The target was a DUF1993 domain-containing protein from Alphaproteobacteria: MTVSFFDLGVPTFLQTVRSVGVCLDKATVHCRETGTDPDELVSARLFPDMAPFFFQIECIDNYSVWGLDAIRGSVFNPPDLVGPVPFRALQARISGTEAALTNLTPEEVNAWSGKKLDMQIHTDPQKTAFVAETYLLSFLLPNFYFHAVTAYDILRAQGVPIGKRDFEGQLRSNIR

The starting design was a 66-residue minibinder: MEEQLALAEEYGLTEEQKAAFVAFADRYLEVMGVDDPANREPGESPEETERRFLKNALFFFLFLFK

Structure prediction before any mutation:
């Protein structure tokens, strides 16, 4: 098999994080062309009981960079909740997520393969036991894409002219 | 708790979702051992420990359910 733990995680996250960055850039262009303030997007949501746009962006980092970093120390120290921030700060957050992902090396990440994790954030101890692979595949990735797609859909619902190809991004056809 | 509920409102929690958070937080503090001396940071009062646990509870509630 030619797929490593690094290959399952880091480039998978990175493809979509970059695509979200492109979608954010297109949102600023749209706001400029329509004479609207991109900061009005920050608290937009798809439905009244769904989380606002800024939380969707925050979770893209949480379910990628923060989630992977928790494997290194076997520690789930929650970051501070920042609350709503200007749209430019959301763009900076995605750029920071991209940079952190690109700094991870196959050597370090592949060393985490098979590592046991106790995710002590559930109140049911039977739901906290993972290995790195099941944590990545069944917890991080589904939630990462939930928030990334929700961010895309909020922008689309607000009229930003983005499409499926913008979200898909650069396919990994040239990795080898 | 009032501090955490105010932040929860900025994250768009409905009244029903805030009630769910309170229930989650009560159980989270119990399970994670807010009263266990081993879980107190150096120099932390019992009130400061509870505030930290409630802050962590809100993050994990949002992280897990929103």
């Amino acid at each position: 098999m030619t797929v490593s733990f690094f290959d399952l995680g880091v480039p998978t996250f990175l493809q979509t994080v970059r695509s979200v960055g492109v979608c954010l850039d297109k949102a600023t262009v749209h706001c400029r062309e329509t004479g609207t303030d991109p900061d009005e997007l920050v608290s937009a949501r798809l439905f009244p009981d769904m989380a606002p746009f800024f939380f969707q962006i925050e979770c893209i980092d949480n379910y990628s960079v923060w989630g992977l970093d928790a494997i290194r120390g076997s520690v789930f120290n929650p970051p501070d909740l920042v609350g709503p921030v200007p749209f430019r700060a959301l763009q900076a957050r995605i750029s920071g997520t991209e940079a952190a992902l690109t700094n991870l090396t196959p050597e370090e990440v592949n060393a985490w393969s098979g590592k046991k994790l106790d995710m002590q954030i559930h109140t049911d101890p039977q739901k906290t036991a993972f290995v790195a692979e099941t944590y990545l595949l069944s917890f991080l990735l589904p939630n990462f894409y939930f928030h990334a797609v929700t961010a895309y859909d909020i922008l689309r619902a607000q009229g930003v002219p983005i499409g499926k190809r913008d979200f898909e991004g650069q396919l990994r056809s040239n990795i080898r | 708790m009032e501090e955490q509920l105010a932040l929860a409102e900025e994250y768009g929690l409905t009244e029903e979702q805030k009630a769910a958070f309170v229930a989650f937080a009560d159980r989270y503090l119990e399970v994670m051992g807010v009263d266990d001396p081993a879980n107190r940071e150096p120099g932390e009062s019992p009130e400061e420990t509870e505030r930290r646990f409630l802050k962590n509870a809100l993050f994990f509630f949002l992280f897990l359910f929103k």

The site combined the target's helical aromatics F54, F55, Y63 and W66 with loops around D49, L81 and T123. All structures and binding changes came from computer prediction, not experiment. Each mutant was built on, and compared with, the best design so far, the template.

We began with Y11→W/K55→E/N56→D/L62→A. Binder Y11 had hydrogen-bonded to target E58 and G83, K55 had paired with target D80, and N56 and L62 had touched target P78 and F55, respectively. Computed binding fell sharply. No reliable pose emerged, perhaps because the hydroxyl was lost and an acid now faced target D80.

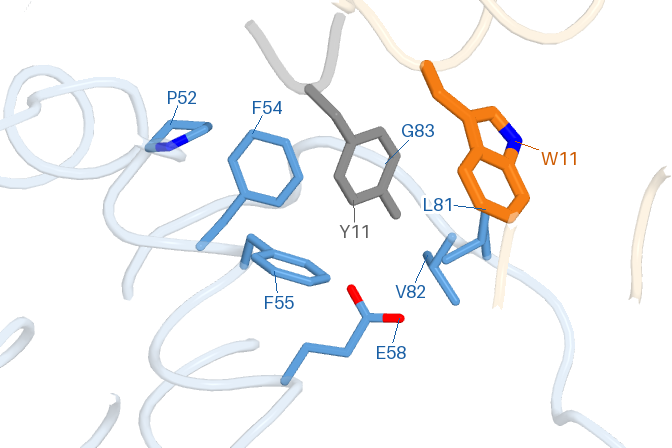
Y11→W is overlaid on the template's pose near target F54 and E58, with the old side chain gray, the new orange and target residues blue. Here and below, any dashes link polar atoms that lie close in one sampled model; only those that persist from model to model count as bonds in the text.

L58→V/F60→I altered residues resting on target L81 and on target F76 and P78, respectively. The pair was predicted to destabilize the complex greatly. The binder's placement became uncertain; two beta-branched side chains may have suited its third helix poorly.

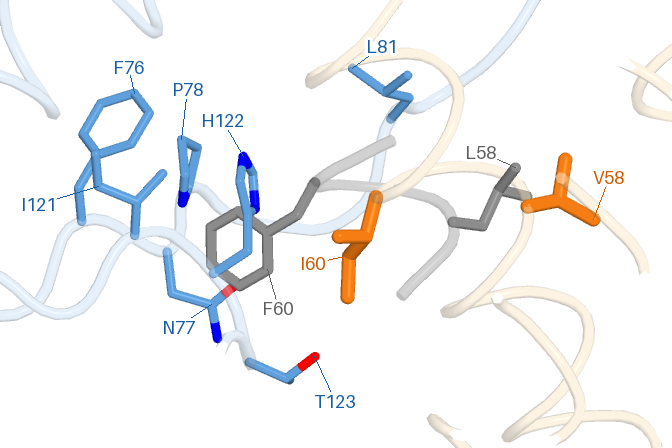
F60→I and L58→V are shown with target F76, P78 and L81.

In Y11→T/F24→I/F60→M/L62→F, binder Y11 and L62 had shared target F55 and L81, while F24 had met target T123, and F60 target F76. This mutant was far inferior by the score. Its contacts were unresolved, though losing three aromatic rings at once plausibly loosened the fit.

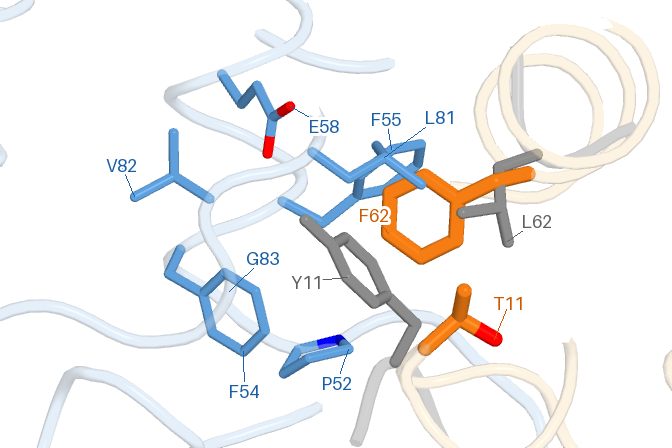
Y11→T and L62→F are overlaid on the template's pose beside target F55 and L81.

Next came R27→I/F59→M/L62→M/L64→I. Binder F59 had spanned target N62, W66, P78, P79 and L81; the other three had touched target T123, F55 and F139, in order. A much weaker binder was expected. It found no dependable pose, and flexible methionine may have been a poor substitute for the broad ring.

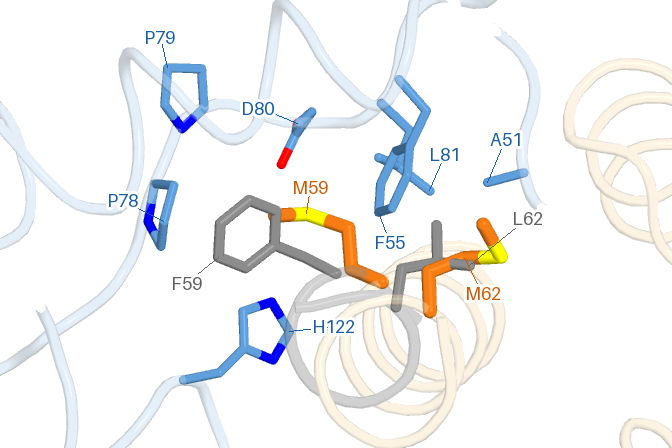
F59→M and L62→M appear with target F55, P78 and L81.

L7→Y/E10→D/F63→I/L64→I changed the first helix's contacts with target L81 and P84, and the third helix's with target Y63, W66 and F139. Computed binding dropped steeply. The interface could not be placed, possibly because adjacent isoleucines strained the helix end.

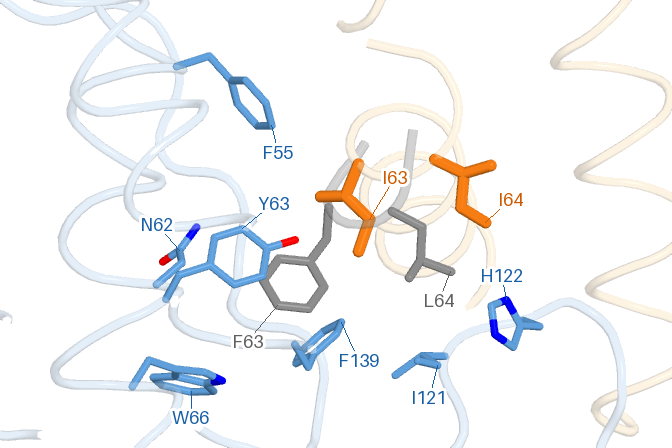
F63→I and L64→I are drawn with target Y63, W66 and F139.

The single replacement F63→L removed a ring that had lain against target N62, Y63, W66 and F139. It was predicted to stabilize the complex, and this mutant became the template. Leucine kept the backbone hydrogen bond to target Y63 and still touched target Y63 and W66. The smaller side chain may have fitted more easily, although the contacts alone did not explain the gain.

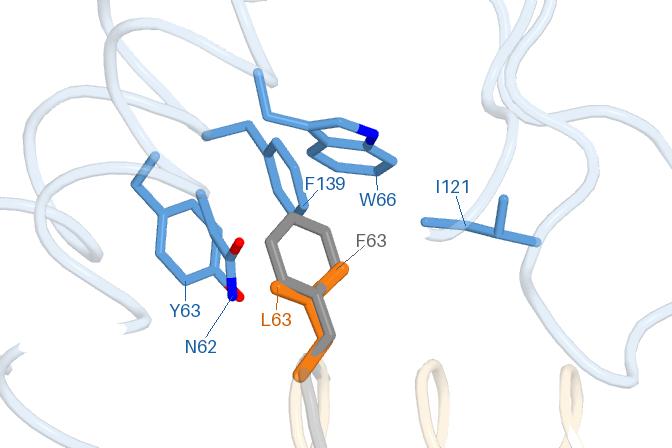
F63→L is shown among target N62, Y63, W66 and F139.

Y11→Q/R27→H/Y28→L/F59→Y replaced the binder's Y11 and F59 rings, both against target L81, and two residues near target T123. By the score, it was far inferior. No trustworthy pose remained; glutamine and an added hydroxyl may have made these largely nonpolar contacts too polar.

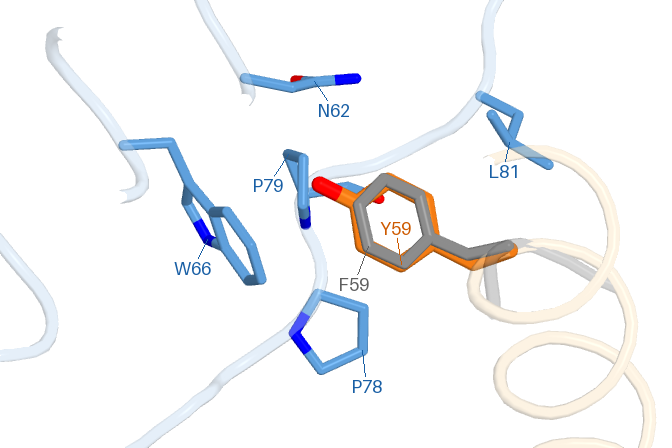
F59→Y is overlaid on the template's pose near target W66, P78 and L81.

With Y11→R/V31→E/L62→M/L63→M, the outgoing residues had touched, in order, target F54, P125, F55 and W66, among others. The prediction was a severely destabilized complex. New contacts were unclear, but placing charges on nonpolar surfaces was a plausible cost.

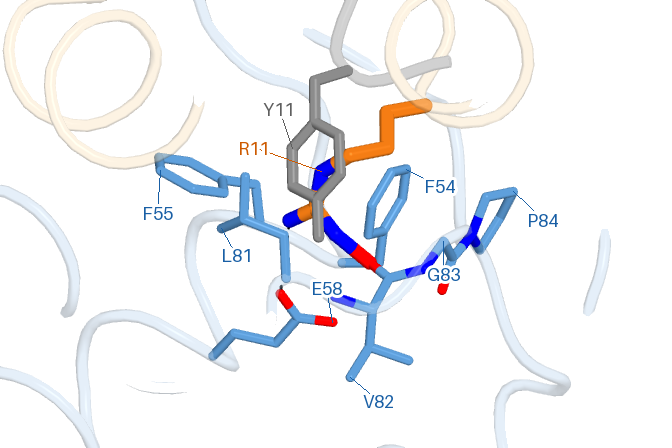
Y11→R appears beside target F54, F55 and E58.

T14→N/R27→T/L63→I/K66→R involved the binder's T14 and K66, both at target D49, along with R27 at target T123 and L63 at target W66. Computed binding went far down. Without a settled pose, no single replacement could be blamed, though threonine and isoleucine both brought beta branching into helices.

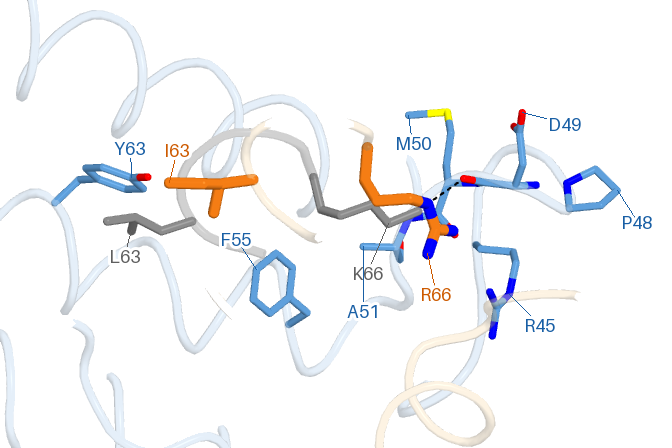
K66→R and L63→I are shown with target D49, F55 and Y63.

In Y28→F/F61→Y/L63→F/K66→M, binder Y28 had grazed target I121 and T123, F61 had lacked a steady partner, L63 had met target Y63 and W66, and K66 had hydrogen-bonded to target D49. Computed binding was essentially unchanged, so the template stayed. The restored ring reached target I121 and F139, and binder Y11 gained a hydrogen bond to the backbone of target V82. Methionine kept contact with target A51 and F55 but lost the D49 bond, so gains and losses may have cancelled.

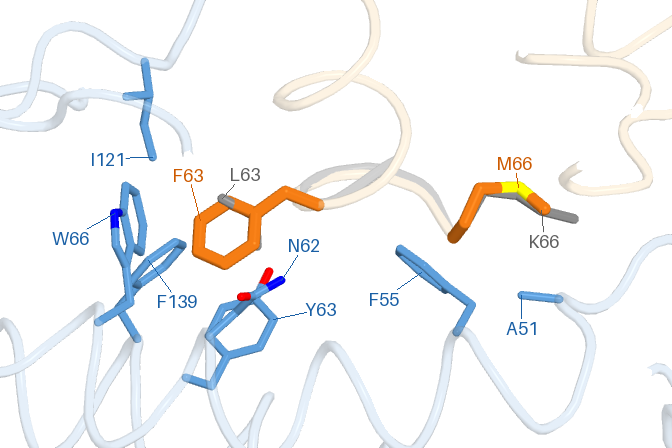
L63→F and K66→M are drawn with target A51, F55, W66 and F139.

E10→S/F59→A/L62→Q/K66→H replaced residues lying against target P84, W66, L81 and A51, respectively. This was expected to be a far weaker binder. Its position was undetermined; alanine and glutamine probably stripped hydrophobic cover from target L81.

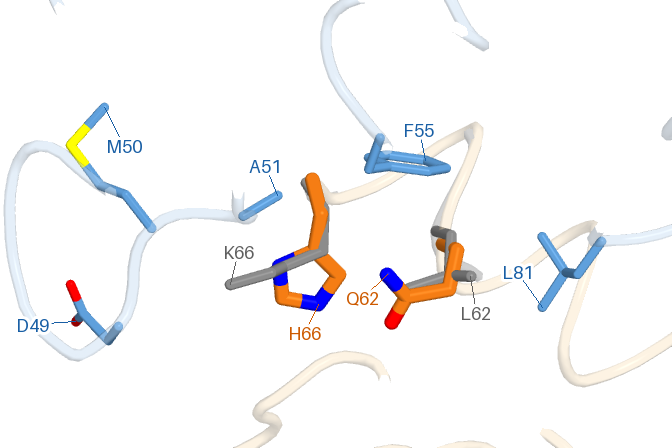
K66→H and L62→Q appear with target A51, F55 and L81.

For L7→Y/Y11→H/Q17→G/V31→S, binder L7 and Y11 had shared target L81, Q17 had hydrogen-bonded to target D49, and V31 had touched target T123. The mutant proved greatly inferior by the score. No clear pose formed; histidine may have lacked tyrosine's reach, and glycine may have loosened the second helix.

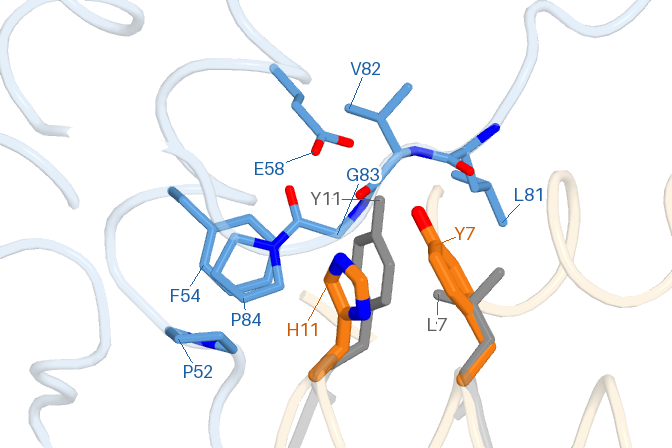
Y11→H and L7→Y are overlaid on the template's pose near target E58 and L81.

L7→K/K66→R exchanged a leucine on target L81 and a lysine contacting target D49, A51 and F55. Computed binding went up, and both replacements entered the template. Binder K7 still lay against target L81 and now hydrogen-bonded to its backbone, while R66 retained only target F55. Lysine's long, polar-tipped chain plausibly suited that loop, but neither replacement was tested alone.

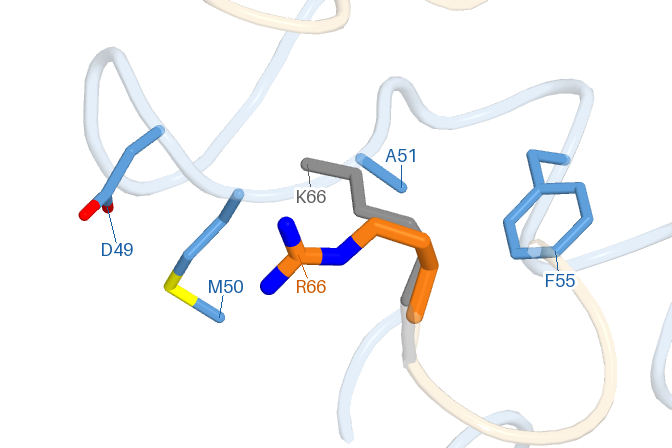
K66→R is shown with target D49, A51 and F55.

G12→E/N56→L changed a loop glycine whose backbone had hydrogen-bonded to target R45, and an asparagine on target P78. Together they were predicted to destabilize the complex markedly. The pose became unreliable, perhaps because the binder's turn needed glycine's backbone freedom.

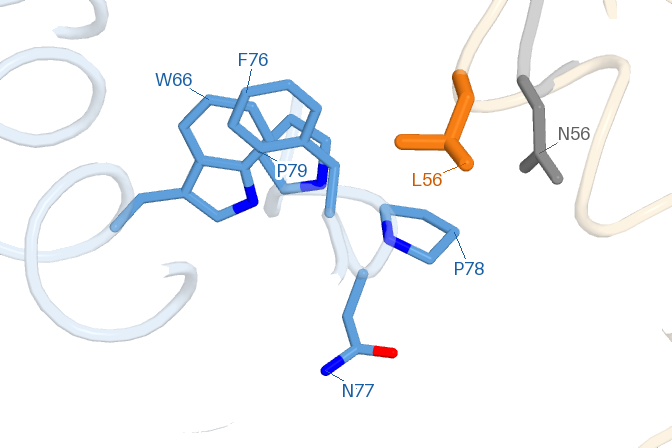
N56→L appears near target F76, P78 and P79.

In E16→K/F24→Y/Y28→F/R66→Y, binder E16 had made no lasting contact, F24 and Y28 had brushed target I121, and R66 had rested on target F55. The mutant was superior by the score and became the template. Binder Y66 now covered target M50, A51, P52 and F55, and Y24 met target T123, which F28 only grazed; K16 stayed free. Binder R27 gained a hydrogen bond to the backbone of target T123, and Q17 settled against target D49. Broader packing probably helped, though the credit could not be divided.

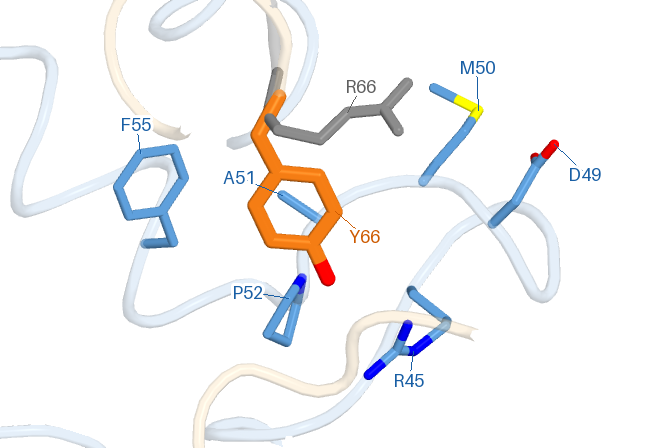
R66→Y is drawn with target M50, A51, P52 and F55.

T14→V/F28→Y/L63→F/Y66→E altered residues beside target D49, T123, W66 and the M50 patch, in order. Computed binding plunged. No credible pose was found; glutamate likely gave up the ring's packing and may have been repelled by target D49.

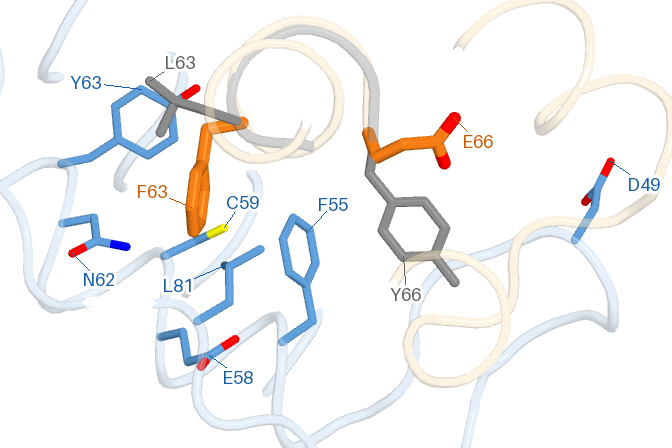
Y66→E and L63→F appear with target D49, F55 and Y63.

The best design therefore carried L7→K/E16→K/F24→Y/Y28→F/F63→L/K66→Y. It had a confidently modelled interface and was expected to be a far stronger binder than the start.

Its sequence was: MEEQLAKAEEYGLTEKQKAAFVAYADRFLEVMGVDDPANREPGESPEETERRFLKNALFFFLLLFY

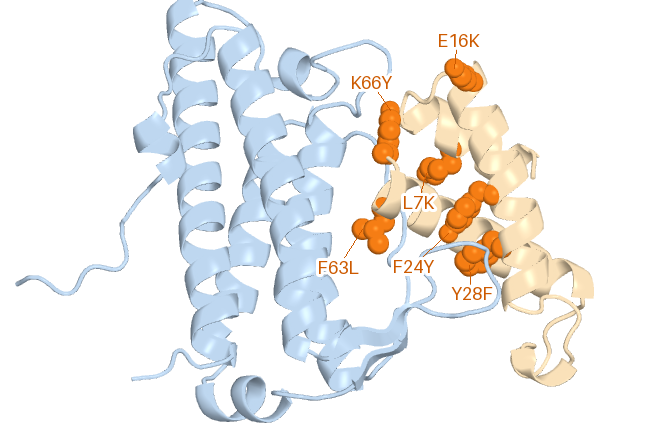
The final complex is shown with the target pale blue, the binder pale orange and the changed side chains as orange spheres.

What did this target want? The predictions favored a hydrophobic face on the binder's third helix, with F59, F60 and leucines at 58, 62, 63 and 64 covering the target's aromatics and its P78–L81 loop. They also favored keeping binder Y11, whose ring met target F54 and F55 while it hydrogen-bonded to target E58 and the V82–G83 backbone. Around that core, the preferred binder had tyrosines at 24 and 66, glycine at 12, K55 opposite target D80, and K7, Q17 and R27 hydrogen-bonding to the backbone of target loops.

The predictions disfavored mutants that replaced binder Y11, F59 or L62, put beta-branched residues into the third helix, or set acids near target D49 or D80. Those replacements always came with others, so each warning was an inference from combinations.